Scientist: The target is an HPt domain-containing protein from Planctomycetaceae: MISTQNLEPVRSEYADDEDFAELLEMFAEEIPDRRQRLEAAFADQNIEEVKTLAHQLKGAGGGYGYPDLTVVAARLESACKELDSAAMQTHYEALHAYLARITH

The starting nanobody, numbered sequentially like the target, is: QVQLQESGGGLVQPGGSLRLSCAASGDISKFLEGGWYRQSPGKQRELVATIYPRGVTDHVYSVKGRFTISRENAKNAWYLQMNSLKPEDTGVYYCHAGLSRGPDSWGQGTQVTVSS

In silico complex, binder last:
């Protein structure tokens, strides 16, 4: 289990790259919308949409320098592939909480 | 607003190759990521591949090892190299742009048909 009870903002591995600063800000600004889409899909029991959103966040973790985002998102994606309802609930909660820590 | 234009679709034999191109124009200041989706007959549109900043790519399992998304460094264009094509790859391919604010942007689609 990844501990996601840390309330501190997560800093990107690329945070000190001035050429990347604007892209990181834009990504962080989009996170509330992605978090809301994930929440809506999960509430609707739309497993395919949850899986797609998790897959995209898994990739975005690498692209924007958030390796723990990739880890948490991959766990949710795998739970969706396996149709493991208990794991989906656990990893959804972890991903949903983690996304709140990506701020600008 | 961002406008996207696909090109490169067509008819190809099984085992063949195609290269799709997507050109982005308009207000690209909010551009986060480029991607490709496809819609096969009778199915919903599905993600194929995404390219992120710093050249990080991601592909769905069914195309991994056969398709490669890439980006031209000096242009707002990205590509999907499709090798070892199979009949199940037939469909309309849409380029996609993820934007920071506002709705995502989509191309009009280009037909790919894999048939002998």
């Amino acid at each position: 289990m990844i501990s996601t009870q840390n309330l501190e903002p997560v800093r990107s591995e690329y945070a000190d790259d001035e050429d990347f600063a604007e892209l990181l800000e834009m990504f962080a600004e989009e996170i509330p919308d992605r978090r809301q889409r994930l929440e809506a899909a999960f509430a609707d029991q739309n497993i395919e949409e949850v899986k797609t959103l998790a897959h995209q966040l898994k990739g975005a973790g690498g692209g924007y320098g958030y390796p723990d985002l990739t880890v948490v998102a991959a766990r949710l994606e795998s739970a969706c592939k396996e149709l493991d309802s208990a794991a989906m609930q656990t990893h959804y909660e972890a991903l949903h909480a983690y996304l709140a820590r990506i701020t600008h | 607003q961002v406008q996207l234009q696909e090109s490169g679709g067509g008819l190809v034999q099984p085992g063949g190759s195609l290269r799709l191109s997507c050109a982005a124009s308009g207000d690209i200041s909010k551009f986060l990521e480029g991607g490709w989706y496809r819609q096969s007959p009778g199915k919903q549109r599905e993600l194929v591949a995404t390219i992120y900043p710093r050249g990080v790519t991601d592909h769905v399992y069914s195309v991994k090892g056969r398709f490669t998304i890439s980006r031209e460094n000096a242009k707002n264009a990205w590509y999907l190299q499709m090798n070892s094509l199979k009949p199940e790859d037939t469909g309309v391919y849409y380029c996609h742009a993820g934007l920071s604010r506002g709705p995502d942007s989509w191309g009009q689609g280009t037909q790919v048909t894999v048939s002998s």

Colleague: All structures and binding effects here are model predictions, and experiments might show otherwise.

Scientist: What happens with S to Q at position 29, F to L at 31, L to M at 32 and H to K at 59?

Colleague: They are predicted to impair binding severely. Binder L32 in CDR1 normally rests against target M26, F27 and E30, while the others only graze the target. Flexible methionine may fit less snugly, but the variant has no reliable pose to check.

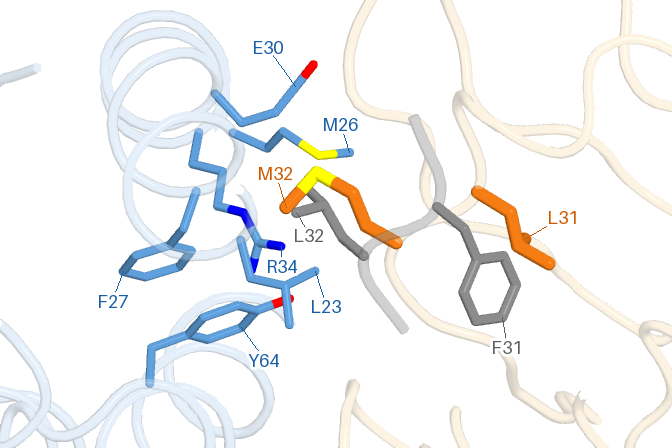
Binder L to M at 32 and F to L at 31 near target M26 and F27, with old side chains gray, new ones orange and target residues blue. Each close-up shows one of several predicted models, with close polar atoms joined by dashes; the text follows the consensus of the predictions, so the two can differ.

Scientist: And L to F at position 32 with Y to A at 52?

Colleague: Predicted binding is greatly impaired, and placement is uncertain. Binder Y52 in CDR2 covers target G59, A60 and G63 and hydrogen-bonds to the Q56 backbone. Such small residues leave room for a ring, which alanine probably cannot fill.

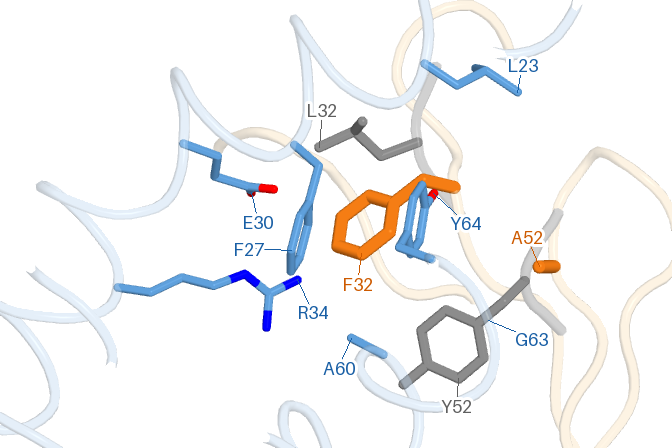
Binder L to F at 32 and Y to A at 52 near target F27 and A60.

Scientist: What about Y to M at position 52, R to D at 54, D to Y at 58 and R to Y at 101?

Colleague: These are predicted to impair binding sharply, with no trustworthy arrangement. Binder R54 in CDR2 forms a salt bridge with target D17 and touches Y14 and F20. Aspartate could repel D17, though the other substitutions may matter too.

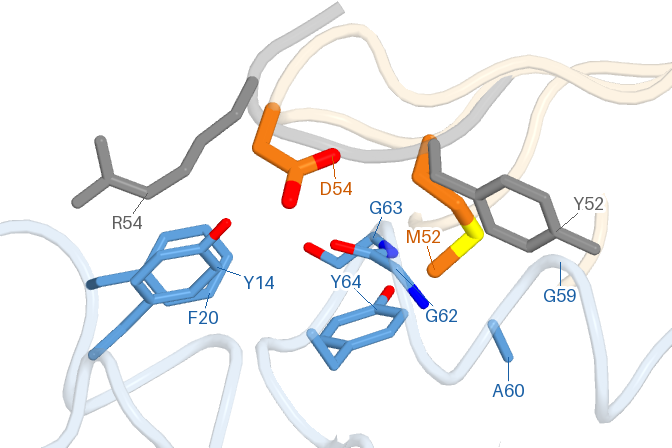
Binder Y to M at 52 and R to D at 54, overlaid on the earlier pose, near target Y14 and G63.

Scientist: How do F to Y at position 31 and P to A at 53 fare?

Colleague: They strongly impair predicted binding, and the docking is unresolved. Binder F31 is peripheral, but P53 nestles against target F20, L23 and Y64. Alanine offers less nonpolar surface and may loosen CDR2.

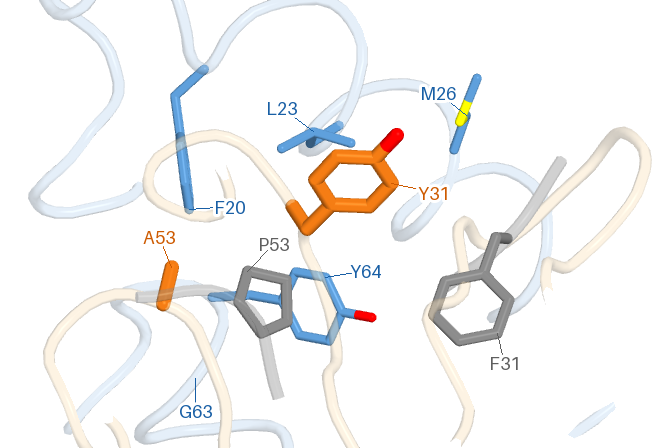
Binder P to A at 53 and F to Y at 31 near target F20 and L23.

Scientist: Suppose we take Y to F at position 52 and P to L at 53?

Colleague: A large impairment of binding is predicted, without a dependable pose. Phenylalanine lacks the hydroxyl that can bond to target Q56, and leucine lacks proline's compact rigidity. Either could be responsible.

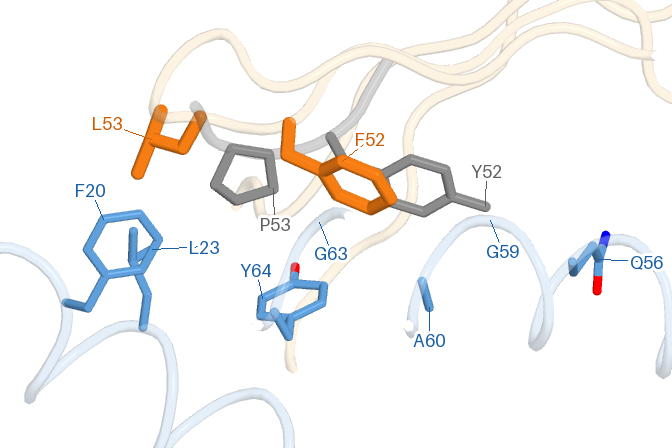
Binder Y to F at 52 and P to L at 53 near target F20 and Q56.

Scientist: And P to N at position 53 with D to Q at 58?

Colleague: This pair is predicted to impair binding heavily, leaving the complex ill-defined. Polar asparagine seems unsuited to proline's hydrophobic site. Binder D58 in CDR2 hydrogen-bonds to target H55, and longer glutamine might overshoot it.

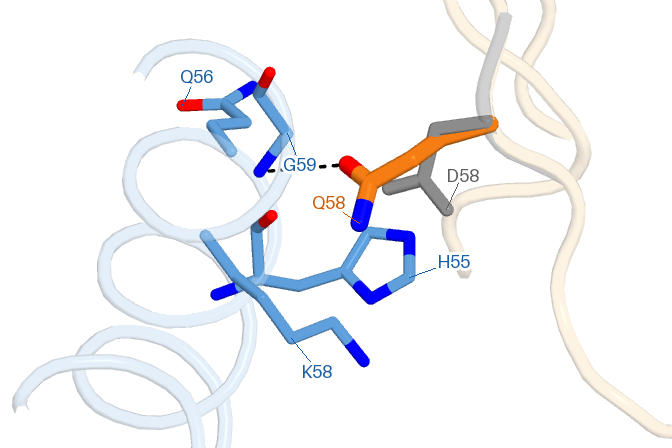
Binder D to Q at 58 near target H55 and G59.

Scientist: What of L to Y at position 32, Y to G at 52, D to Q at 58 and L to G at 99?

Colleague: Predicted binding is badly impaired, so the starting design remains the running best. No convincing pose emerges. Binder L99 only brushes target E30, but the other substitutions alter established contacts, including removing the ring over target G59 and A60.

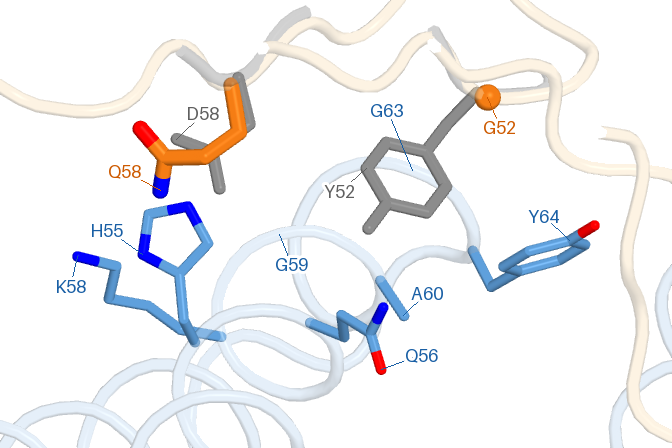
Binder Y to G at 52 and D to Q at 58, overlaid on the earlier pose, near target H55 and A60.

Scientist: What do S to G at position 100 and P to R at 103 do?

Colleague: They are predicted to improve binding greatly, and both carry forward in the running best. In CDR3, binder S100's hydrogen bond to the target M26 backbone disappears, but binder R101 and G102 gain backbone hydrogen bonds to target E30. Position 103 makes no lasting contact before or after. Adding glycine, removing proline, or both may let the loop settle.

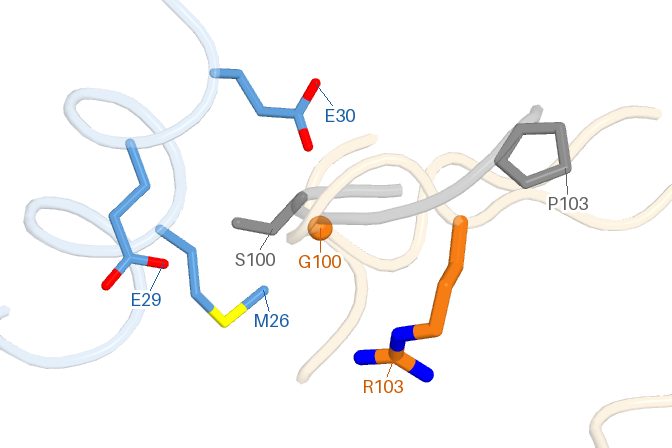
Binder S to G at 100 and P to R at 103 near target M26 and E30.

Scientist: Next, Y to N at position 52, P to R at 53, R to Q at 54 and R to S at 101?

Colleague: These impair predicted binding substantially, with no credible placement. Binder R54 and R101 pair with target D17 and E29 in the running best, and neutral replacements cannot keep those salt bridges. Nonpolar packing at binder 52 and 53 probably suffers too.

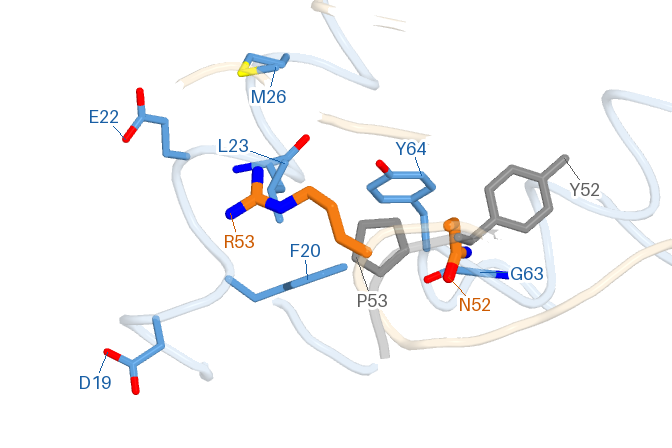
Binder Y to N at 52 and P to R at 53, overlaid on the earlier pose, near target F20 and Y64.

Scientist: How about P to Y at position 53 and L to M at 99?

Colleague: Binding is predicted to be much impaired. Binder Y53 still meets target F20 and L23 but no longer Y64, and position 99 still skims target M26. Binder R101 loses its backbone bond to target E30, so the bulkier ring may disturb the wider fit.

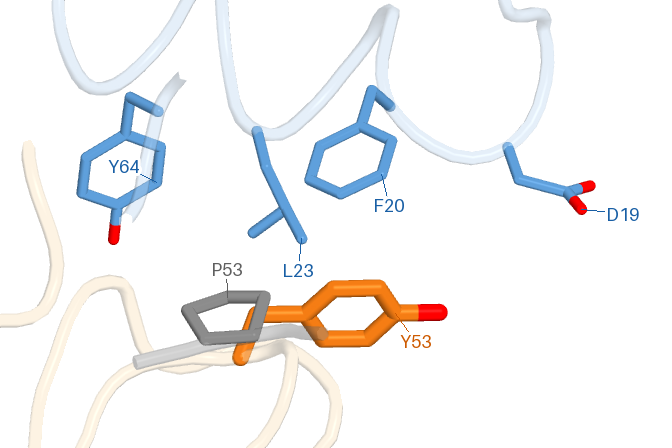
Binder P to Y at 53 near target F20, L23 and Y64.

Scientist: And S to P at position 29 with D to E at 58?

Colleague: They are predicted to impair binding drastically, and the pose is uncertain. Binder S29 hardly reaches target L23, but proline could distort CDR1. Glutamate keeps binder D58's charge, yet may be too long beside target H55.

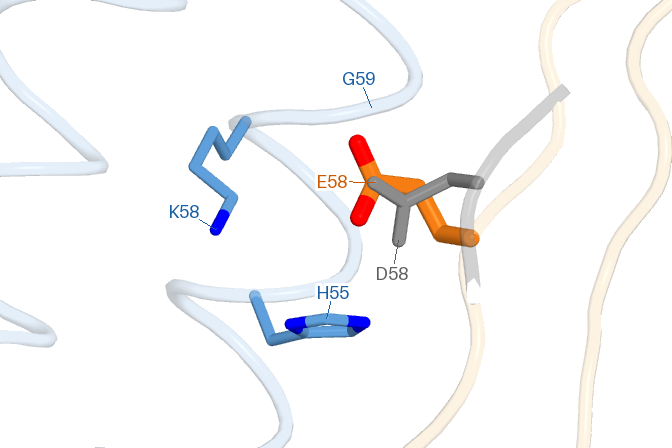
Binder D to E at 58 near target H55 and K58.

Scientist: What about G to Q at position 34, Y to F at 52, D to N at 58 and D to E at 104?

Colleague: This variant is predicted to plainly improve binding and becomes the running best. Binder F52 still covers target G59 and A60, without tyrosine's hydrogen bonds. Binder N58 bonds to the target H55 backbone, and binder T50 gains a bond to target Q56. Binder P53 and R54 lose some packing, while 34 and 104 have no steady target contact. No substitution earns sole credit, but the hydroxyl looks dispensable here, casting suspicion on leucine at 53 earlier.

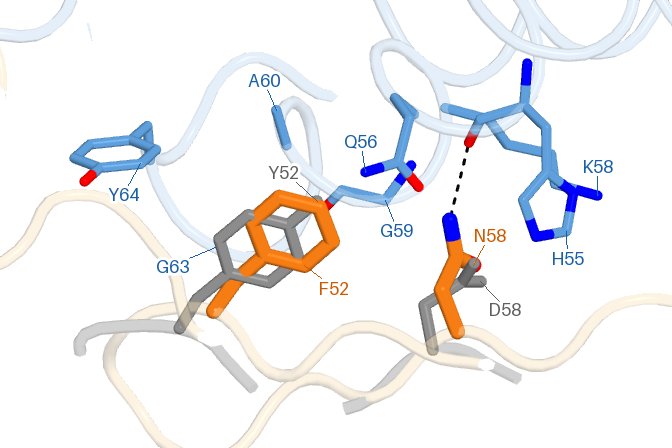
Binder Y to F at 52 and D to N at 58 near target H55 and A60.

Scientist: Then L to G at position 32, V to T at 56, N to T at 58 and G to Y at 100?

Colleague: Predicted binding is severely impaired. Binder G32 gives up leucine's packing, T56 loosens valine's contact with target G62 and G63, and T58 loses the bond to target H55. Binder Y100 lies against target M26 and E30, but CDR3's bonds to target E29 and E30 vanish, perhaps through crowding.

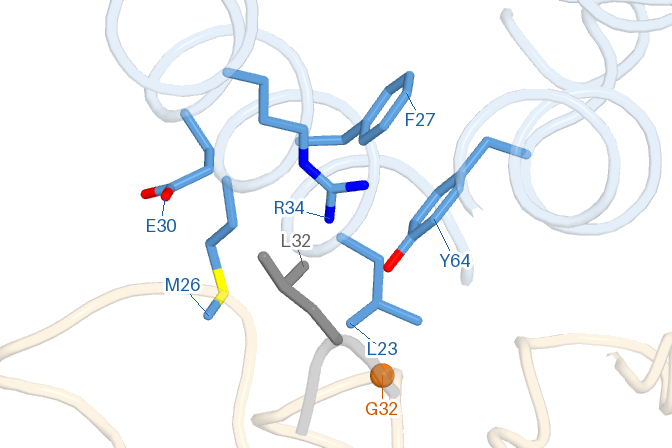
Binder L to G at 32 near target M26, F27 and Y64.

Scientist: What comes of L to I at position 32, R to Y at 54, R to S at 101 and G to S at 102?

Colleague: They are predicted to impair binding considerably. The pose shifts, and binder I32 meets target L23, M26 and Y64 but leaves F27 and E30. Binder Y54, S101 and S102 hydrogen-bond to target D19, D33 and E30 respectively, apparently too little to offset the arginines' lost salt bridges.

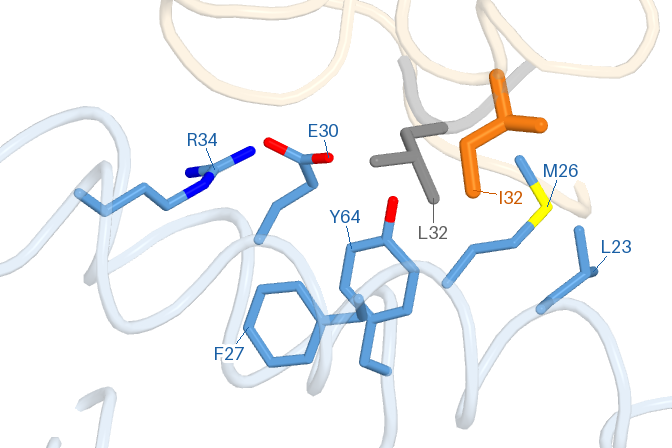
Binder L to I at 32 near target L23, M26 and F27.

Scientist: And L to Q at position 32, V to T at 56, H to Q at 59 and R to H at 101?

Colleague: These greatly impair predicted binding, and no pose is reliable. Binder 32 and 56 turn polar at largely nonpolar contacts, and mostly neutral histidine probably cannot replace arginine against target E29.

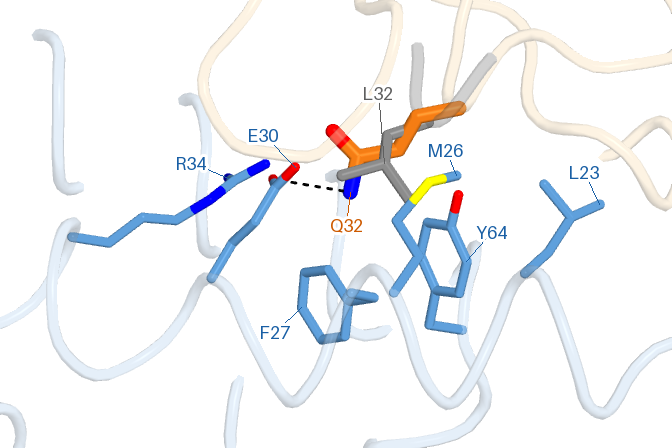
Binder L to Q at 32 near target F27 and Y64.

Scientist: How do F to Y at position 52 and N to R at 58 compare?

Colleague: The pair is predicted to impair binding strongly. Binder Y52 regains its bond to the target Q56 backbone, and framework Y37 replaces binder T50 in bonding to that residue. Binder R58 loses the hydrogen bond to target H55 and lies against target K58. Like charges may repel there, though arginine's effect is not isolated.

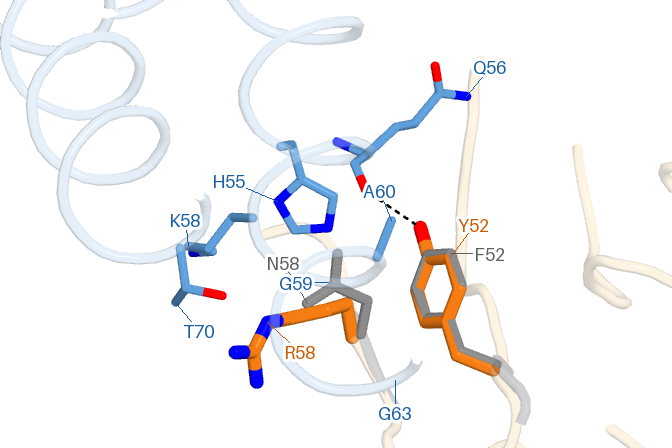
Binder F to Y at 52 and N to R at 58 near target H55, Q56 and K58.

Scientist: What about F to S at position 52, N to L at 58, L to Y at 99 and G to N at 100?

Colleague: A major impairment of binding is predicted, with placement unresolved. Serine removes the ring over target G59 and A60, and leucine's side chain cannot hydrogen-bond to target H55. The CDR3 substitutions might also reshape that loop.

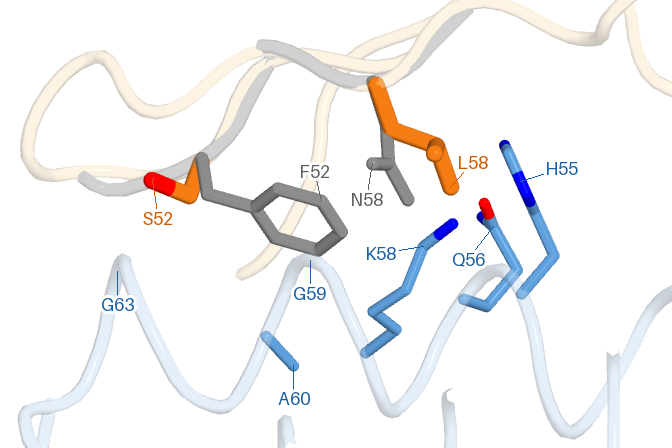
Binder F to S at 52 and N to L at 58, overlaid on the earlier pose, near target H55 and A60.

Scientist: Which design is best overall, and what does this target want?

Colleague: The best carries Q34, F52, N58, G100, R103 and E104. It has a confidently modelled interface and is predicted to bind far better than the start: QVQLQESGGGLVQPGGSLRLSCAASGDISKFLEQGWYRQSPGKQRELVATIFPRGVTNHVYSVKGRFTISRENAKNAWYLQMNSLKPEDTGVYYCHAGLGRGRESWGQGTQVTVSS

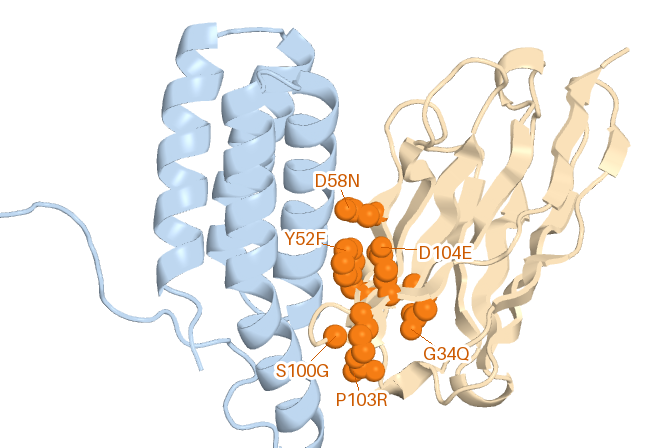
The final complex, with the target pale blue, the binder pale orange and side chains that differ from the start as orange spheres.

Colleague: The predictions favor nonpolar binder side chains against the target's helices: L32 on M26, F27 and Y64, an aromatic ring at 52 over G59 and A60, compact P53 against F20 and Y64, and V56 on G62 and G63. Around these, they favor binder R54 and R101 opposite target D17 and E29, and binder E33 opposite target R34. Short polar residues at binder 50 and 58 suit target Q56 and H55, and glycine at binder 100 may help CDR3's backbone reach target E30.

They disfavor replacing binder L32 or P53, losing the ring at 52, lengthening 58 or removing either salt-bridging arginine. Since substitutions always come in groups, each preference is an inference.